Q: The target is a response regulator with CheY-like receiver, AAA-type ATPase, and DNA-binding domains, from the Rhizobium/Agrobacterium group.

Target sequence: MNDTQIFAGIRVLIIEDEALVSMMLEEFLEQIGCRMMGTASRLDEAISKARSLPLDMALLDVNLAGEASFPVAEILTARDIPFIFVTGYGPLGLPADMRHIPVLAKPFQMAQLVDAMRMAAY

Starting minibinder: VRRNPERFERNALLGLFRSLGDPERLRRLLERFERYAESSPADDREYARELVEILREAYREARAQ

Predicted starting complex, target first:
């Protein structure tokens, strides 16, 4: 079964403060057929986009330029939009109600990204 | 230049770039990284150039296969 087909056309937001990581994620997501709806590198920008964009999924860094991204996670949860955390710290410090959300540790491989996205969506 | 516990190690980055597999995607990503490196502050520029070198290696490998 081709795992990438299940993401064809999925509308995705990337919330990541490191530009090079964001660019890499965009290429990986486009390779599996996702539709890129936008990126955000700051918390205020991320909140605005998480509220307003038509989205099917988001990739969310836990630490966004020194600020925790949990307000964004709350918005996505309220909209029933699945997401994964992408972090260099692992799941430390996640609120109890967010510990079931898949976490993708940096550095990661393409297969790990796909597995995390599948767990979040299905 | 400081320790980079969250930064991708060279071999991990090479593995990530290899997983794209497609020479055209690697070339496109390489062009974006080069553009970013040209506009970055000096300390970010050196890191970006290191990534460019690793990405070029992955691109050359993809073309050779």

A: All structures and binding effects here are predictions from scoring modelled interfaces, not measurements.

Q: What do F8Q and L16F do in the binder's first helix?

A: Phe8 starts against target Lys106 and Pro107, and Leu16 against target Phe28, Phe108 and Gln109. Predicted affinity increases, so both changes are kept. Gln8 has no stable contact, while Phe16 adds target Met24 and Met110. The larger ring probably fills this hydrophobic patch better, though neither change is tested alone.

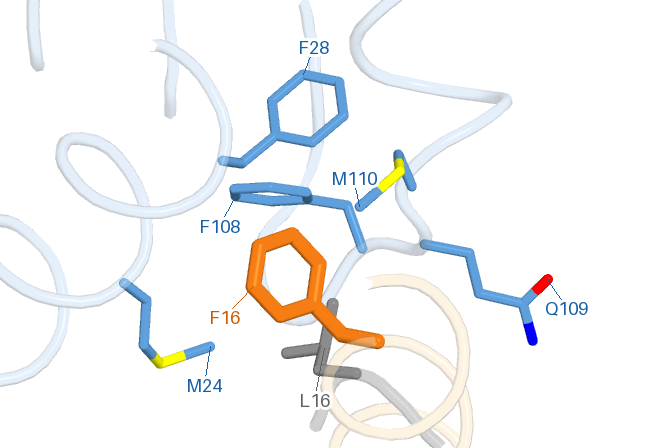
L16F, with the old side chain gray, the new one orange, and target Met24, Phe28, Phe108, Gln109 and Met110 blue. Only one of the repeated predictions is pictured each time, with dashes for its possible hydrogen bonds; the text counts only contacts that most of the models share.

Q: What about L26I and I54A, in the second and third helices?

A: Neither original residue steadily touches the target. The variant is far inferior by the score and cannot be placed reliably. Disturbed packing within the binder is one possible cause.

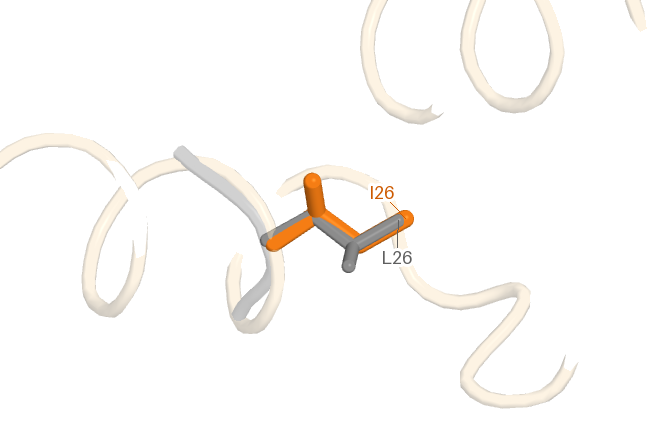
L26I, overlaid on the earlier pose, with no target residue close enough to draw.

Q: And E9L with G15E, in the first helix?

A: Glu9 rests on target Pro107, and Gly15 has no regular partner. The modelled interaction gets weaker. The binder shifts: Leu9 meets target Pro107, Phe108 and Gln109, Glu15 finds nothing steady, and Phe16 leaves target Phe108. These contacts do not single out a cause.

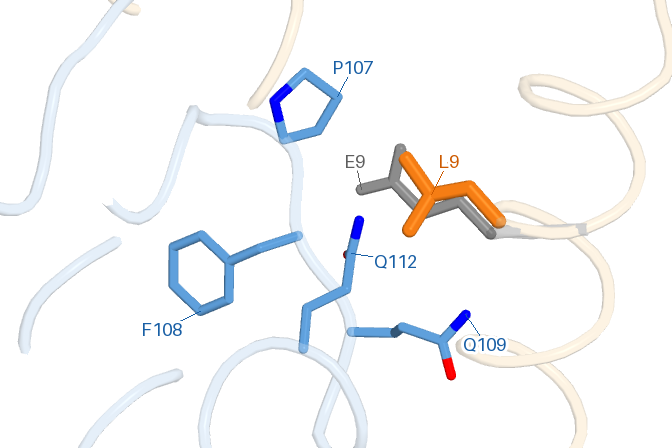
E9L near target Pro107, Phe108, Gln109 and Gln112, with the old binder overlaid on the new pose.

Q: How does E9K fare with A48F?

A: Glu9 touches target Pro107, while Ala48, in the third helix, grazes target Leu20. Predicted affinity decreases sharply, and no dependable pose emerges. Phe48 may crowd the interface, but the charge reversal could also matter.

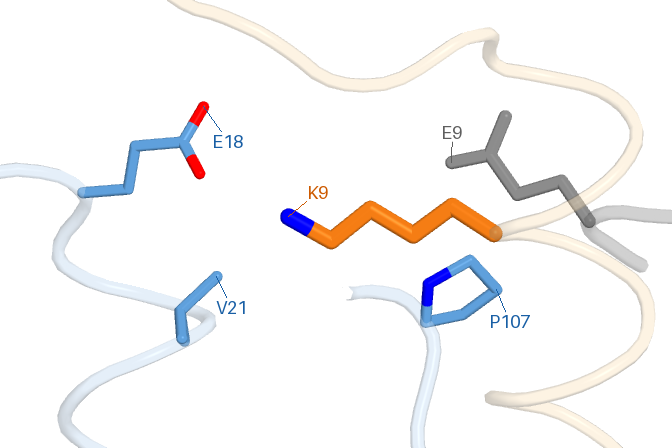
E9K near target Glu18, Val21 and Pro107.

Q: What happens with L20S and L51W?

A: The binder's first-helix Leu20 lies against target Glu27 and Phe28, and its third-helix Leu51 against the target's Leu20. The predicted effect is negative. Ser20 hydrogen-bonds to target Gln31, and Trp51 covers target Leu20 and Val21. These gains may not repay the lost leucine packing.

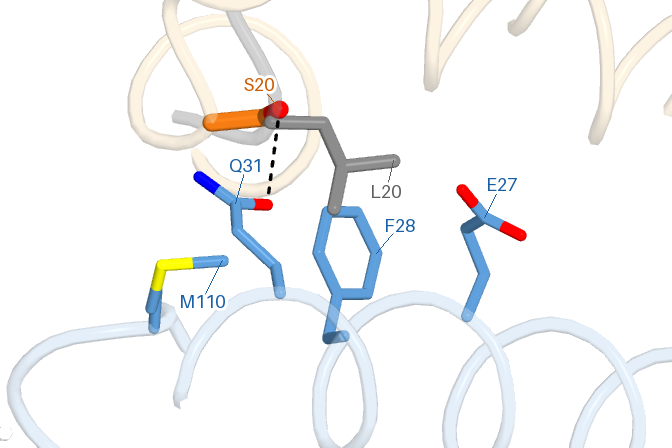
L20S near target Glu27, Phe28, Gln31 and Met110.

Q: And L20A with F33Q?

A: Binder Leu20 has those same partners, and second-helix Phe33 covers target Leu20, Met23 and Met24. The modelled interaction gets much weaker, leaving the pose uncertain. Shrinking one hydrophobic side chain and making another polar probably removes too much nonpolar surface.

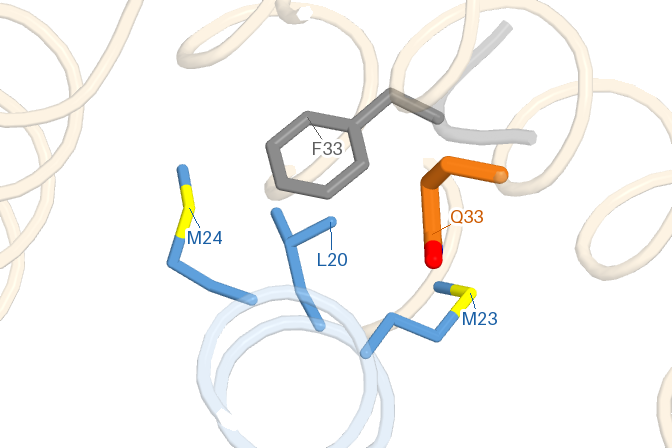
F33Q near target Leu20, Met23 and Met24.

Q: What do E9W and S19F do in the first helix?

A: Glu9 contacts target Pro107, and Ser19 target Met110. Predicted affinity decreases. Yet Trp9 spreads over target Val21, Met24, Lys106, Pro107 and Phe108, and Phe19 adds target Phe28. The rings may displace their neighbours, since binder Ala12 loses target Pro107 and binder Phe16 loses target Phe108.

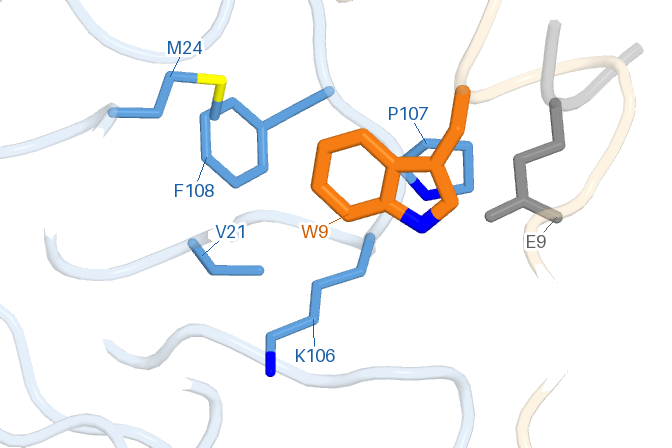
E9W near target Val21, Met24, Lys106, Pro107 and Phe108.

Q: What about E9L with L29F?

A: Glu9 sits on target Pro107, and second-helix Leu29 on target Met23. This pair is superior by the score and joins the running best. Leu9 has no steady partner, whereas Phe29 spans target Leu20, Met23, Met24 and Glu27. Broader coverage of that helix is a plausible reason, though the trial does not separate the changes.

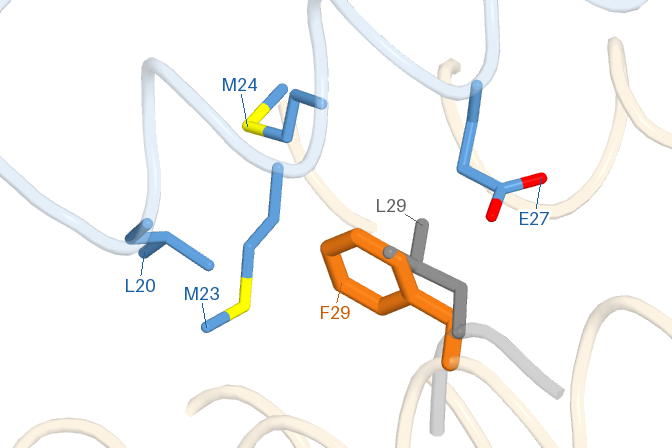
L29F near target Leu20, Met23, Met24 and Glu27.

Q: What follows from F16L and F29L together?

A: Phe16 touches target Met24, Glu27 and Phe28, and Phe29 holds the patch just described. The predicted effect is strongly negative. In a shifted pose, Leu16 retains target Met24 and Phe28, and Leu29 only target Met23. The leucines seem too small to replace both rings.

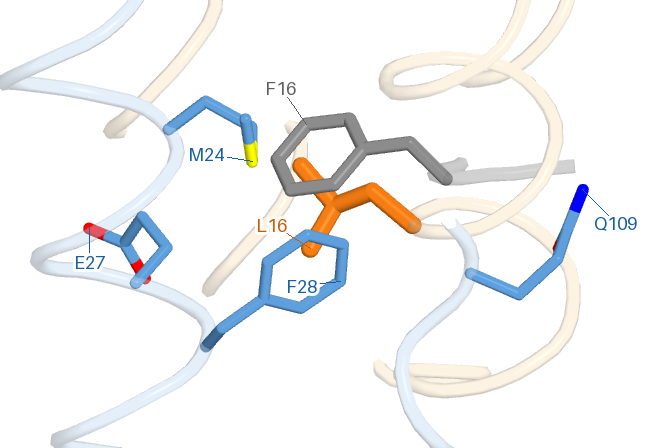
F16L near target Met24, Glu27, Phe28 and Gln109.

Q: And S19N with L20S?

A: Ser19's backbone hydrogen-bonds to target Gln31, while binder Leu20 only brushes target Glu27 and Gln31. Predicted affinity decreases greatly, with no reliable placement. Such light contacts hardly explain this, although both replacements may make the helix less stable.

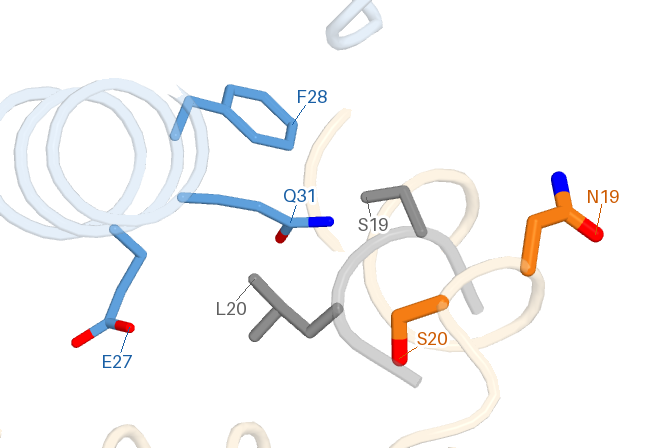
L20S and S19N, overlaid on the earlier pose, near target Glu27, Phe28 and Gln31.

Q: How do R25Y and R32E fare in the second helix?

A: Arg25 forms a salt bridge with target Glu27 and hydrogen-bonds to its backbone and to target Gln31. Arg32 lies on target Met23 and pairs with target Glu26. The variant is far inferior by the score, and its pose is unresolved. Removing both positive charges and adding a negative one likely clashes with this acidic stretch.

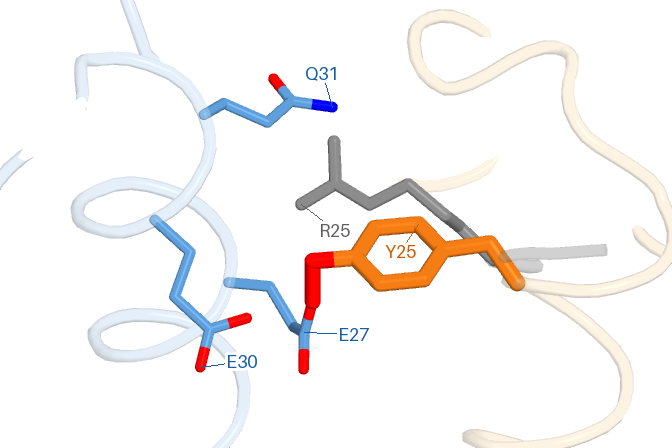
R25Y near target Glu27, Glu30 and Gln31.

Q: What about F16Y and F29Y?

A: Both phenylalanines touch target Met24 and Glu27, with Phe16 also on target Phe28, and Phe29 on target Leu20 and Met23. The modelled interaction gets far weaker, and no convincing pose appears. Burying a hydroxyl without a hydrogen-bond partner could be costly at either site.

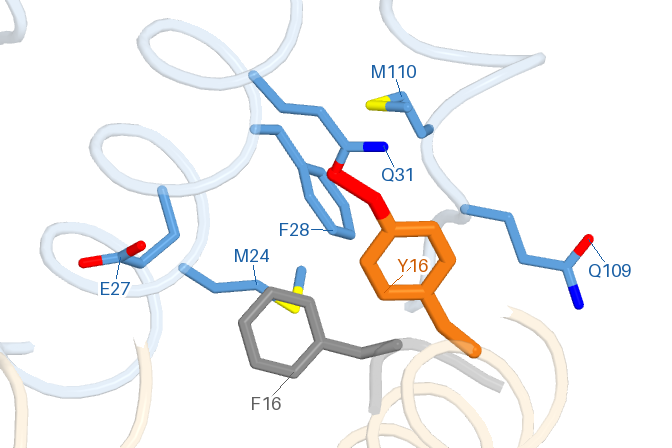
F16Y near target Met24, Glu27, Phe28, Gln31, Gln109 and Met110.

Q: And L30I with F33V, in the second helix?

A: Leu30 has no lasting target contact, while Phe33 meets target Leu20 and Met23. Predicted affinity increases, and both changes carry forward. Ile30 stays off the interface, and Val33 keeps only target Leu20. The binder shifts, however, bringing its Leu9 onto target Leu20 and Met24. A smaller, still hydrophobic residue at position 33 may permit this fit, though Ile30 could contribute.

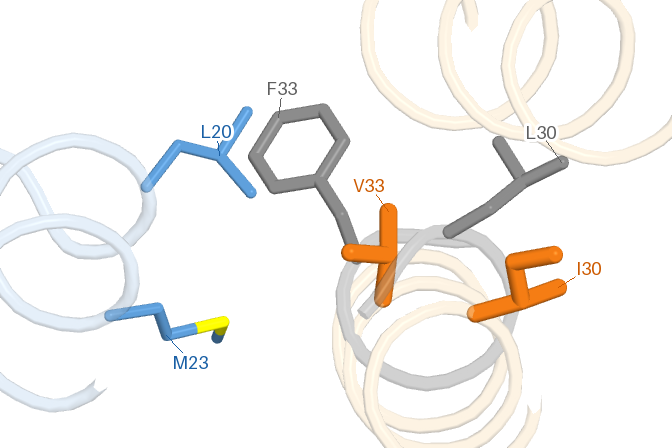
F33V and L30I, with target Leu20 and Met23.

Q: What do L9E and L13R do in the first helix?

A: Leu9 now lies against target Leu20, Val21 and Met24, and Leu13 against target Met24. The predicted effect is negative and large. The pose moves, with Glu9 going to target Pro107 and Arg13 remaining on target Met24. Charged side chains probably suit this nonpolar patch poorly.

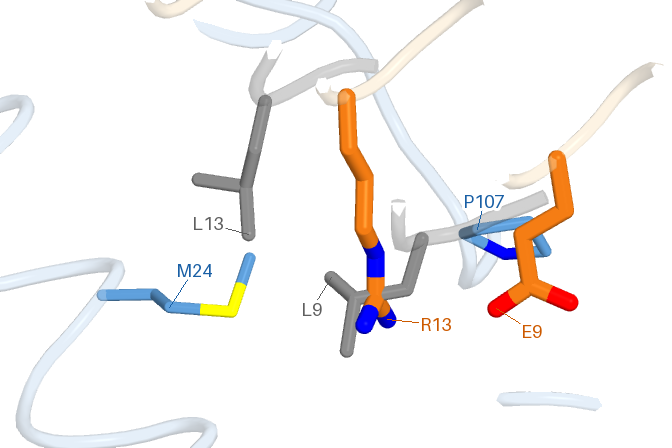
L9E and L13R near target Met24 and Pro107, with the old binder overlaid on the new pose.

Q: How about G15E with R49L?

A: Neither Gly15 nor third-helix Arg49 consistently touches the target. Predicted affinity is essentially unchanged, so the running best stands. Glu15 hydrogen-bonds to target Gln109, while Leu49 finds no partner. The new bond may merely replace bonds to water.

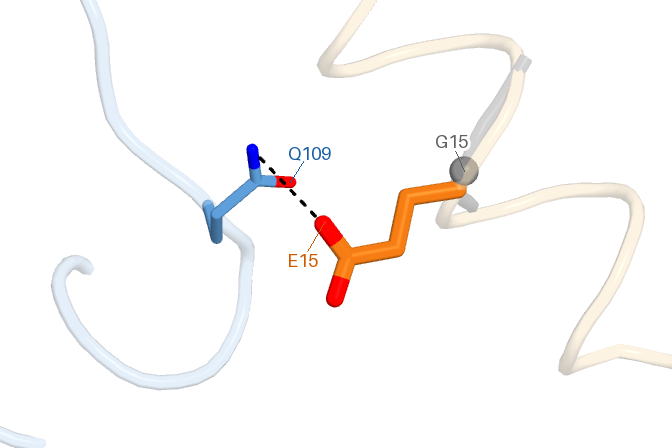
G15E near target Gln109.

Q: And R3E with F17H?

A: Arg3, in a loop, has no steady target partner, and first-helix Phe17 leans on target Glu27. The modelled interaction gets much weaker, with no trustworthy pose. The more polar histidine may pack poorly, though the charge reversal cannot be excluded.

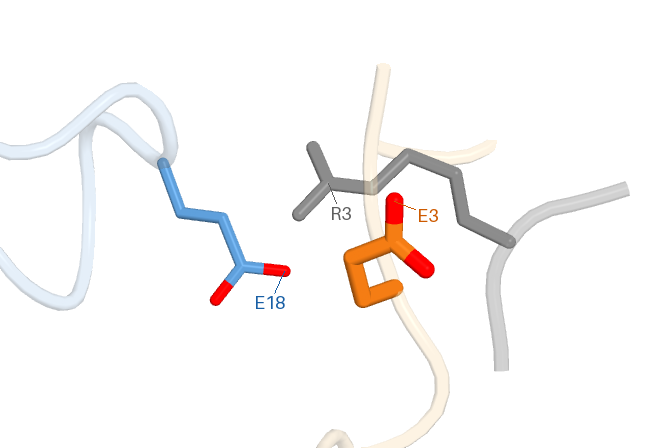
R3E, overlaid on the earlier pose, near target Glu18.

Q: What do F16L and F29L do to the current running best?

A: Here Phe16 contacts target Glu27, Phe28, Gln31 and Met110, and Phe29 target Met23 and Glu27. Predicted affinity decreases steeply. Leu29 keeps those partners, but Leu16 settles on target Phe28, Phe108 and Gln109, and the shifted binder's Leu9 leaves target Leu20 and Met24. Together, the rings appear to hold a pose that lets other residues engage.

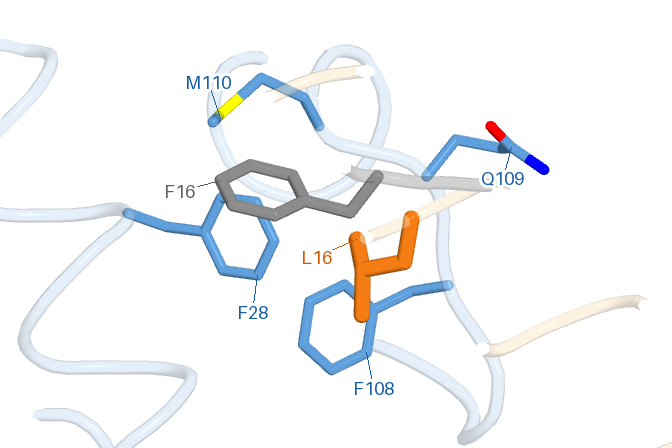
F16L near target Phe28, Phe108, Gln109 and Met110, with the old binder overlaid on the new pose.

Q: Which design is best overall?

A: The one carrying F8Q, E9L, L16F, L29F, L30I and F33V. It is far superior to the start by the score, and its interface is confidently modelled.

Final sequence: VRRNPERQLRNALLGFFRSLGDPERLRRFIERVERYAESSPADDREYARELVEILREAYREARAQ

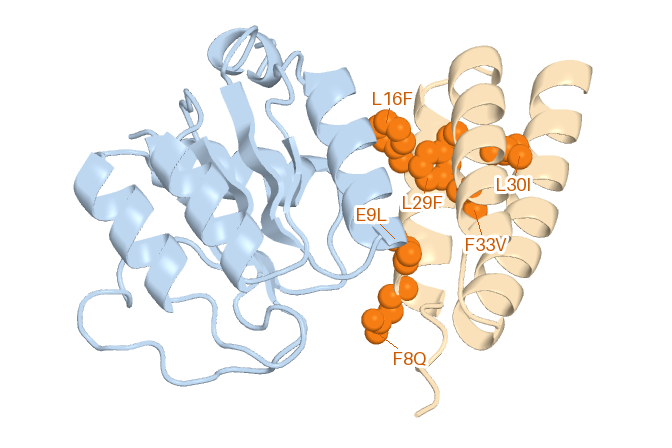
The final complex, with the target pale blue, the binder pale orange, and side chains that differ from the start as orange spheres.

Q: What does this target want from a binder?

A: The predictions favor hydrophobic coverage of target Leu20, Val21, Met23, Met24 and Phe28. On the binder, that means phenylalanines at 16 and 29, leucines at 9 and 13, and a nonpolar residue at 33, where valine suffices alongside Ile30. Binder Tyr36, Tyr47 and Leu51 also gather around target Leu20, while binder Phe17 and Leu20 rest on target Glu27 and Gln31, respectively. At the acidic edge, the predictions favor binder Arg25 and Arg32, paired with target Glu27 and Glu26.

They disfavor swapping both Phe16 and Phe29 for leucine or tyrosine, putting charges at 9 and 13 in the final pose, shrinking binder Leu20, or replacing the two arginines. Extra bulk and extra contacts do not reliably raise predicted affinity. Because the changes come in pairs, each position's preference remains an inference.